Q: An arginine in a loop of the target, a polyhydroxyalkanoic acid system protein from Gammaproteobacteria, faces a cluster of aspartates on an antibody Fv.

The target sequence is: MSQQEQRVATIKISKQHNKPTEEIEELVDDLRNVLEGKYGCSCSRNGDELVIERRGVNGLVKLGDEKVDVDIKLGPMMGMFANQLKPFIEDQLDAHLNED

The starting VH and VL are: VH: EVQLVESGGGVVQPGGSLRLSCVASGFTFSESNMNWVRQAPGKGLEWVAFVLVGGDMKYYAESVRGRFTISRDDSKNTVFLQMDSLRPEDTAIYYCAKTDPPKPFDDVMEPMDHWGQGTLVTVSS VL: QSALTQPASVSGSPGQSITISCTGTTSDVEKYDIDSWYQQHPGKAPKAIIFDVSKRLSGISNRFSGSKFGNTASLTISGLQAEDEADYYCAADTIEEAALFGGGTKVTVL

Structure prediction before any mutation:
Amino acid sequence: MSQQEQRVATIKISKQHNKPTEEIEELVDDLRNVLEGKYGCSCSRNGDELVIERRGVNGLVKLGDEKVDVDIKLGPMMGMFANQLKPFIEDQLDAHLNED
Amino acid sequence: EVQLVESGGGVVQPGGSLRLSCVASGFTFSESNMNWVRQAPGKGLEWVAFVLVGGDMKYYAESVRGRFTISRDDSKNTVFLQMDSLRPEDTAIYYCAKTDPPKPFDDVMEPMDHWGQGTLVTVSS
Amino acid sequence: QSALTQPASVSGSPGQSITISCTGTTSDVEKYDIDSWYQQHPGKAPKAIIFDVSKRLSGISNRFSGSKFGNTASLTISGLQAEDEADYYCAADTIEEAALFGGGTKVTVL
């Protein structure tokens, strides 16, 4: 896959759900474990938002009652990690938010 | 010993095209990110383009977006810059430079640690 | 016109210390992460000397030191020598660019 005019690599995912708060908190824990442990991000919680920061990465996860929205931007030097990070986030959203 | 050798510079009229090449040796080319950086006569350094390991992800300075295309051929240890719709302000020495990829678990940004000697592009009537 | 501001020139006598500043312009939208310095002698390619704010590349004299306070990075050359006469560029990355260079500082050894 080739993109000739990409300014910023972006991970943008929206997934609807009807899960209880306990499942959403497990999703947040799993996301934080990898984002902080493997990718060196600083993750902070502000109400229904998870803020993801590190040099070359700015991200926000909105944790709504009926959907989760992920918006992570990666600068040029971090762009290679988008290929690894996007499937991971998709897998975590699917694992926690898909209907039983 | 790491070496980067640019070629393909020359004199061209406005609106013309040139293709620059940079042949690498002395390191594992396929595991490095590659840059083009230019310097107009008597001016400072300007980053132009960047291609990641694998070649799929490419980034450009706004001043060249839509006119220049960076690419790499790992089998030939070569990075290219295709320059189309050239303008007089594109006149510069063009350098290629390598950058090691960042490690995912630390916050260190790797520098352009090896540079070629550059190739001169002159765009004039 | 770079968003990273350096003095156009700095001079010093042999044996003195000089400092080159590099300041990001104030922008509400983006914070510059100024962390590297490049040296360029006349007619030569640039050479990286400092990265990660204060780490020297291999083979770079300990007379070169880097620091950062707020939105200003500094390169200090102690024990100034004739071969230090060159142009010096700070660099940063942003979310949009792999590298953003300052305008450069010409160092003259008197």

What else meets at this site?

A: That arginine is target R55, paired with VL D33, D35 and D93. Nearby, a largely hydrophobic helical stretch, target P76 to F81, lies against CDR-H2 and CDR-H3. Numbering is sequential along each chain. All structures and binding effects here are computed predictions, not measurements.

Q: In the model, does VL A98I tighten or loosen the complex?

A: It loosens the modelled complex. VL A98 rests against target P76, and the isoleucine candidate cannot be placed reliably. A larger, branched side chain may not fit there.

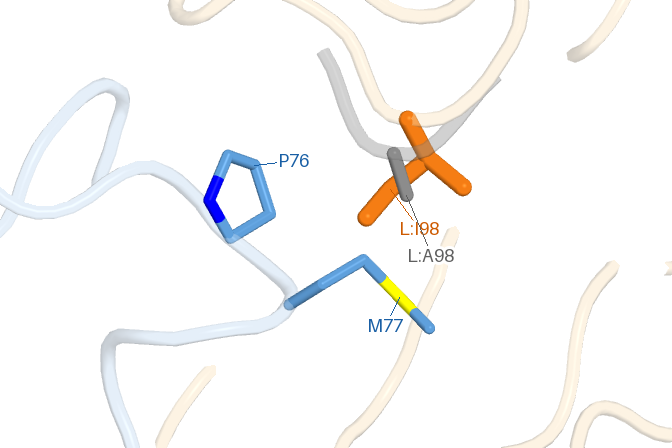
VL A98I near target P76 and M77, with the old side chain gray, the new one orange and target residues blue. Dashes in these pictures mark polar contacts in a single prediction; only those that persist from model to model count as bonds in the text.

Q: Is VH P102M/D107E predicted to bind more tightly than the best design so far?

A: No, predicted binding is essentially unchanged. VH P102 touches target M77 and F81, and VH D107 forms a salt bridge with target R54. The new residues keep hydrophobicity and charge respectively, but their placement is uncertain. Neither is kept.

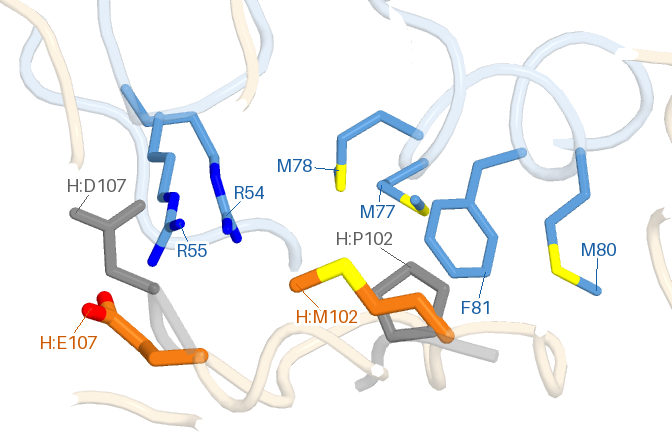
VH P102M/D107E with target R54, R55, M77 and F81.

Q: Would VH F50Y/Y59L disrupt binding?

A: Yes, predicted binding suffers. VH F50 lies against target P76 and M77, and VH Y59 against target Q6, R7 and P76. This candidate adds a hydroxyl beside a nonpolar patch and removes a ring, but it has no dependable pose, and either mutation could be responsible.

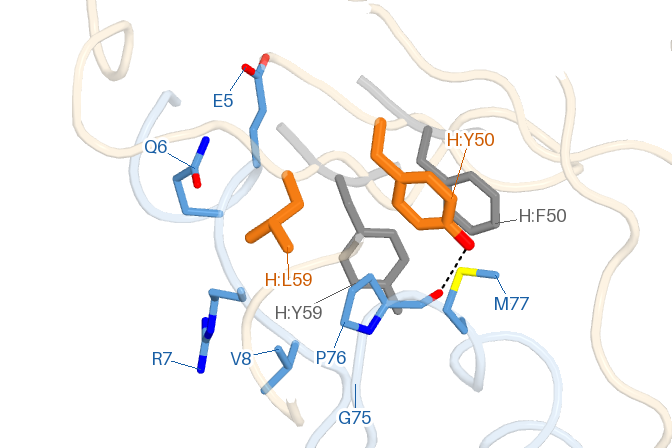
VH F50Y/Y59L with target Q6, R7, P76 and M77.

Q: Is VH Y59F with VL D35E a poorer binder than the best design so far?

A: Yes, it is predicted to be poorer. VH 59 loses its hydroxyl, while the VL acid that pairs with target R55 grows longer. The new contacts are unresolved, so the two effects cannot be separated.

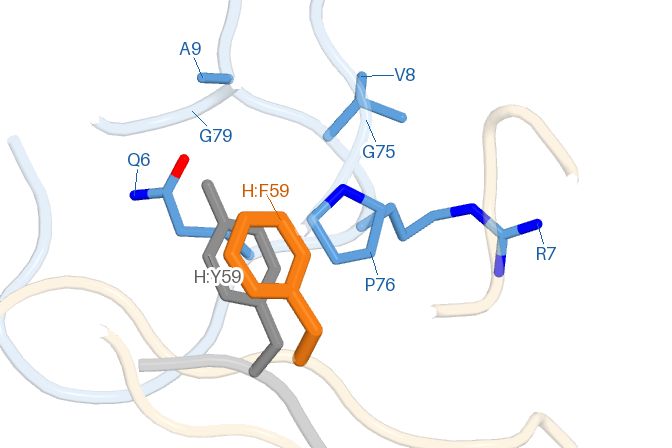
VH Y59F with target Q6, R7 and P76.

Q: Does VH F105P strengthen the hold on the target?

A: Yes, the predicted hold is far stronger, and this becomes the best design so far. Both phenylalanine and proline touch target K38, so the contacts do not explain the gain. Proline restricts the backbone and may steady CDR-H3 in a suitable shape.

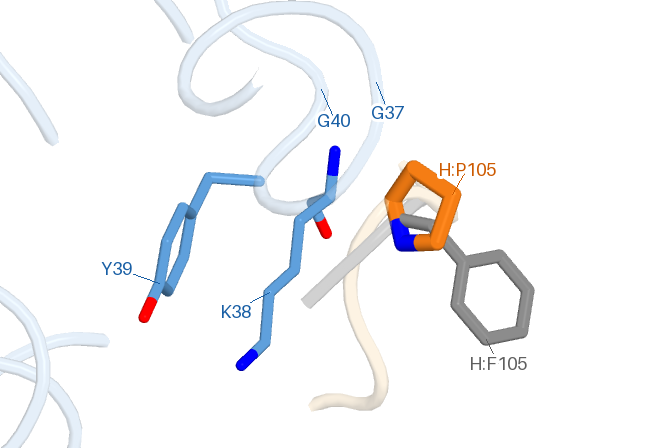
VH F105P with target G37, K38 and Y39.

Q: Would you expect VH P104G to destabilise the complex?

A: Yes, it is likely to be greatly destabilised. VH P104 sits against the target's aromatic Y39 and F81, and the glycine candidate finds no clear pose. Removing the ring probably costs both hydrophobic contact and loop stiffness.

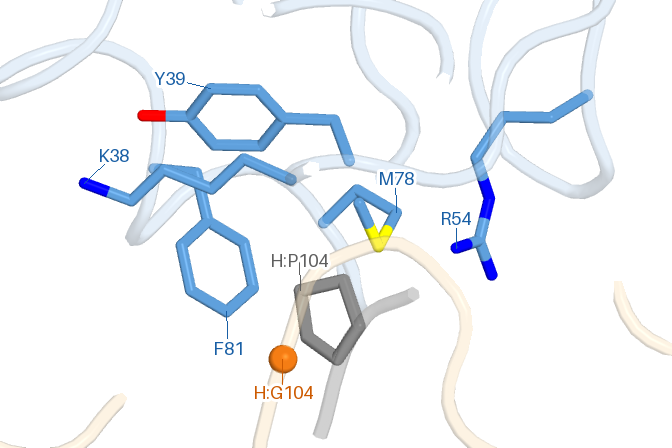
VH P104G, laid onto the earlier design's pose, with target Y39, M78 and F81.

Q: Does VH D107N tighten or loosen the modelled complex?

A: It loosens the modelled complex. The salt bridge to target R54 gives way to a backbone hydrogen bond with that residue and a hydrogen bond to the backbone of target Y39. VH P104 also loses target Y39. Neutral bonds seem an inadequate replacement for the charge pair.

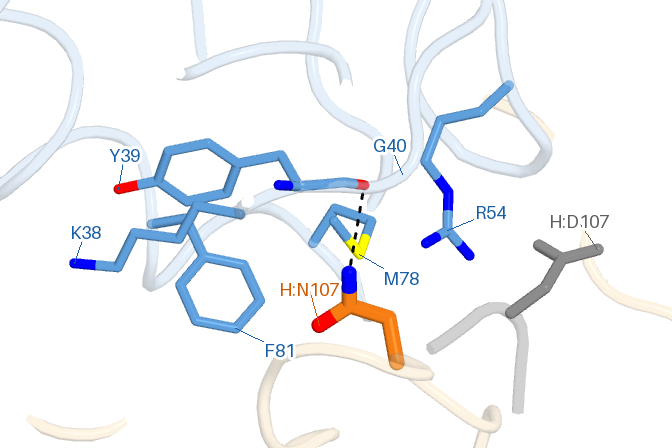
VH D107N with target Y39 and R54, the old binder laid onto the new pose.

Q: Does VH Y59L alone bind more tightly than the best design so far?

A: No, predicted binding is far weaker. Tyrosine spans target Q6, R7 and P76, whereas the leucine candidate's position is uncertain. A shorter side chain without a flat ring probably cannot cover that surface.

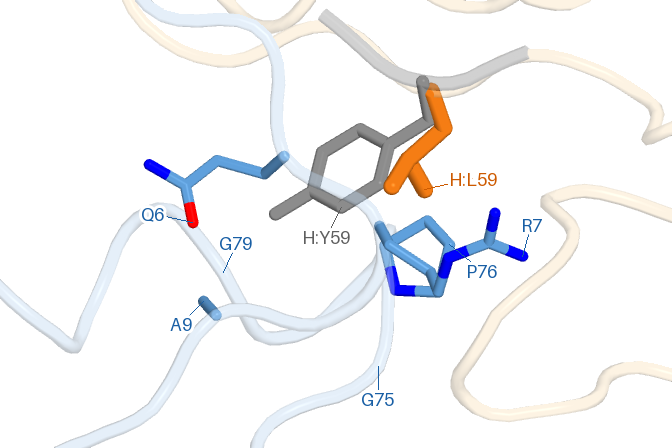
VH Y59L, laid onto the earlier design's pose, with target Q6, R7 and P76.

Q: Would VH P104G with VL D93E disrupt binding?

A: Yes, the model has binding disrupted. The glycine loses target Y39 and only grazes F81. VL E93 trades the salt bridge with target R55 for contact with M77, and VH D106 and D107 lose their bonds to target R54. The setback is smaller than with VH P104G alone, so VL D93E may partly compensate.

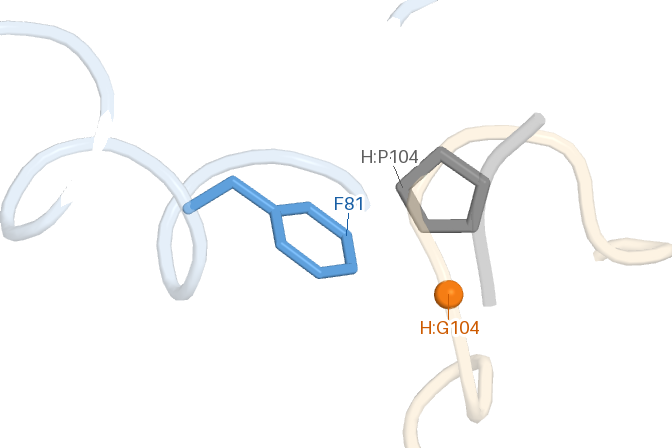
VH P104G with target F81, the old binder laid onto the new pose.

Q: Is VL D93I a poorer binder than the best design so far?

A: No, it is predicted to be better, and it is carried forward alongside VH F105P. Isoleucine gives up the salt bridge and just brushes target R55 and M77. VL D33 loses some contact with that arginine, but VL D52 gains a salt bridge to it. With other acids available, VL 93 may be more useful reaching toward the methionine.

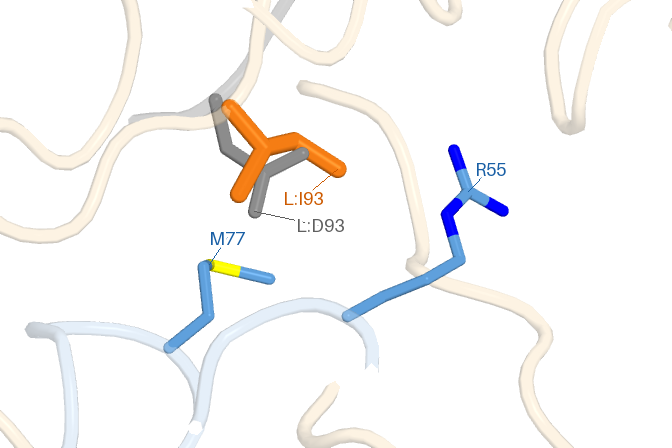
VL D93I with target R55 and M77.

Q: Does VH D106N strengthen the hold on the target?

A: No, predicted binding gets far weaker. VH D106 has a backbone hydrogen bond with target R54, which asparagine could in principle keep, yet the candidate has no trustworthy pose. The contacts leave this unexplained; the aspartate may help shape the loop.

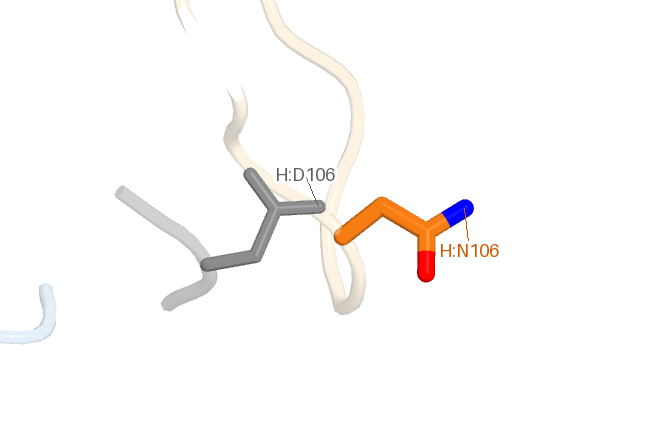
VH D106N, laid onto the earlier design's pose, with no target residue close enough to be drawn.

Q: Would you expect VH M57Y to destabilise the complex?

A: Yes, it is likely to be much less stable. VH M57 lies against target G79, and where the tyrosine would sit is unclear. In this design, a stiff ring may fit the helix surface less easily than flexible methionine.

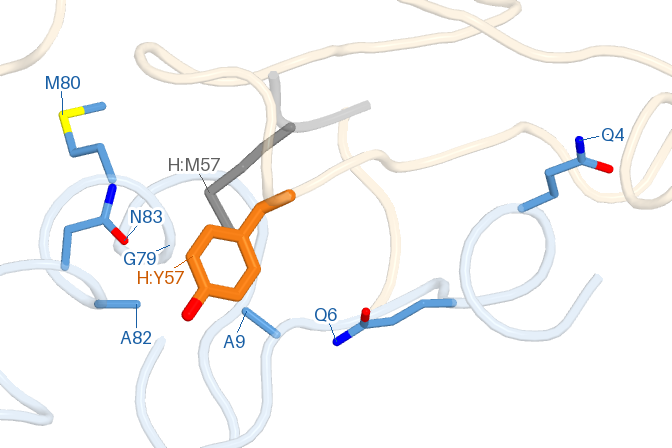
VH M57Y with target A9, G79 and N83.

Q: With VL D93I in place, does VH Y59L tighten or loosen the complex?

A: It greatly loosens the modelled complex. Leucine keeps no lasting contact where tyrosine met target Q6, R7 and P76, and the pose shifts. VH K58 loses its backbone bond to target Q6, and VH E62 its salt bridge to target R7. The ring appears to anchor this edge of the interface.

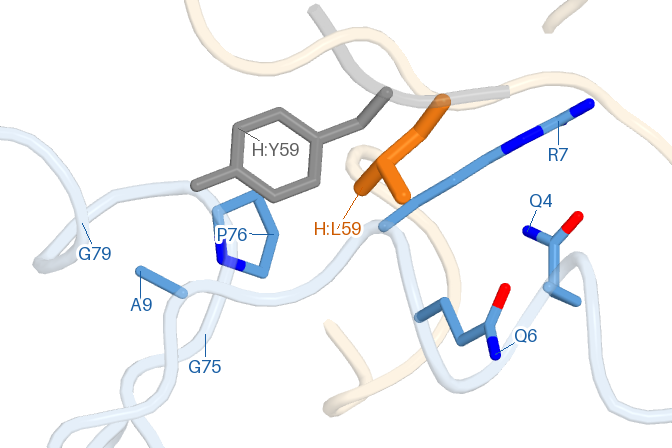
VH Y59L with target Q6, R7 and P76.

Q: Does VH P105M bind more tightly than the best design so far?

A: No, predicted binding is far weaker. Methionine spreads over target G37 to G40, where proline touches just K38, but VH P104 loses target Y39 and VH P102 loses target M78. Since phenylalanine also trails proline, loop shape probably matters more here than contact area.

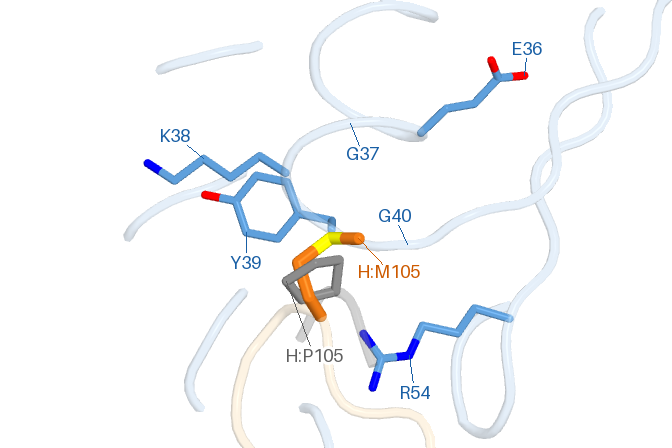
VH P105M with target G37, K38, Y39 and G40.

Q: Would VH Y59F/M109F disrupt binding?

A: No, it enhances predicted binding, and both mutations enter the best design so far. VH F59 keeps target R7 and P76 and exchanges Q6 for V8. VH F109 keeps target R55 and M77 and adds M78, while VL I93 settles against M77. Aromatic rings suit methionine surfaces, but this candidate alone cannot assign the credit.

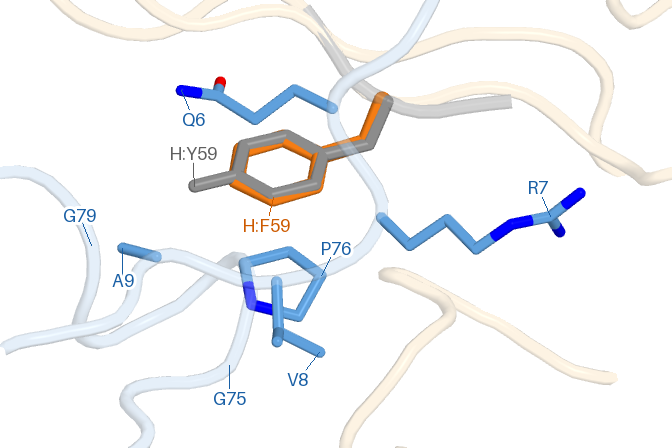
VH Y59F with target Q6, R7, V8 and P76.

Q: On this background, is VH M57Y a poorer binder than the best design so far?

A: No, it is predicted to be equivalent, and methionine stays. Tyrosine leaves target Q6 and G79, touches A9 and hydrogen-bonds to N83, apparently an even trade. Given its earlier large penalty, its effect seems to depend on the surrounding residues.

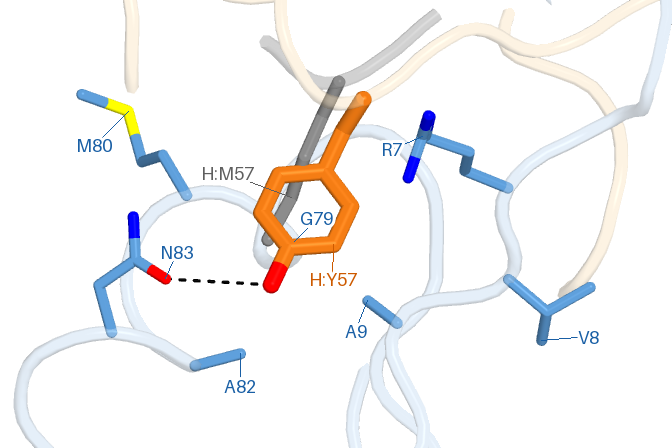
VH M57Y with target A9, G79 and N83.

Q: Does VH V108T strengthen the hold on the target?

A: No, predicted binding stays roughly where it was, so valine remains. These similarly shaped residues both only skim target R55. VH M57 and K58 lose contacts with target Q6 and Q3 respectively, at little apparent cost.

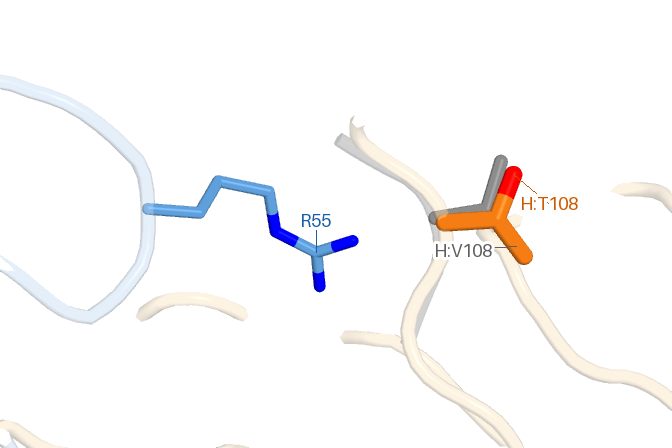
VH V108T with target R55.

Q: Would you expect VH F59Y to destabilise the complex?

A: No, the complex is likely stabilised, and the mutation is kept. The restored tyrosine holds target P76 but leaves R7 and V8. Elsewhere, VH P104 gains target M78, VL D33 moves against target R55, and VL I95 reaches target V8. The hydroxyl shows no bond to the target, so the benefit may lie in how the whole Fv sits.

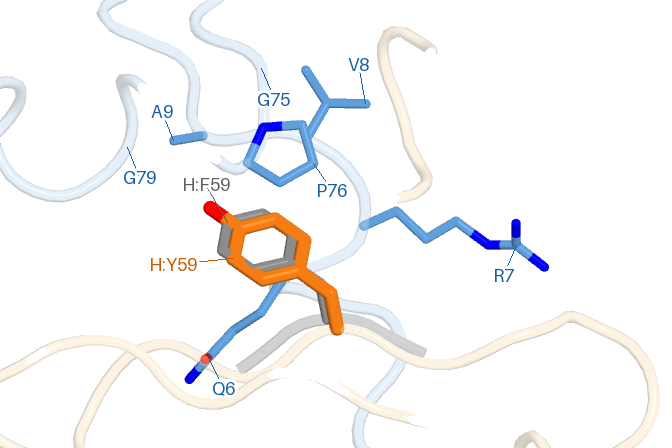
VH F59Y with target R7, V8 and P76.

Q: Which design is best overall?

A: The one carrying VH F105P/M109F and VL D93I, predicted to bind far better than the start, with a confidently modelled interface. With VH Y59 restored, VH M109F is its only difference from the earlier VL D93I design, so that mutation earns its own credit.

Its sequences are: VH: EVQLVESGGGVVQPGGSLRLSCVASGFTFSESNMNWVRQAPGKGLEWVAFVLVGGDMKYYAESVRGRFTISRDDSKNTVFLQMDSLRPEDTAIYYCAKTDPPKPPDDVFEPMDHWGQGTLVTVSS VL: QSALTQPASVSGSPGQSITISCTGTTSDVEKYDIDSWYQQHPGKAPKAIIFDVSKRLSGISNRFSGSKFGNTASLTISGLQAEDEADYYCAAITIEEAALFGGGTKVTVL

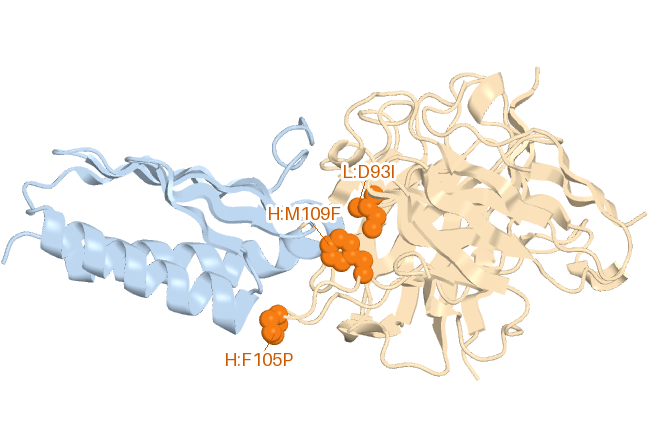
The whole final complex, with the target pale blue, the binder pale orange and side chains that differ from the start as orange spheres.

Q: What does this target want from a binder?

A: The predictions favor hydrophobic cover for target P76 to F81: tyrosine at VH 59 against P76, phenylalanine at VH 109 against M77 and M78, and isoleucine at VL 93 beside M77. VH F50, L52, P101 and P102 complete that surface. They also favor prolines at VH 104, against target Y39 and F81, and at VH 105, probably for loop shape.

Around this core, the preferred design places acids near arginines: VL D33, D35 and D52 at target R55, VH D106 and D107 beside target R54 and R55, and VH E62 and VL E96 at target R7.

The predictions argue against leucine at VH 59, glycine at VH 104, methionine or phenylalanine at VH 105, asparagine at VH 106 or 107, and isoleucine at VL 98. Tyrosine at VH 57 is neutral at best.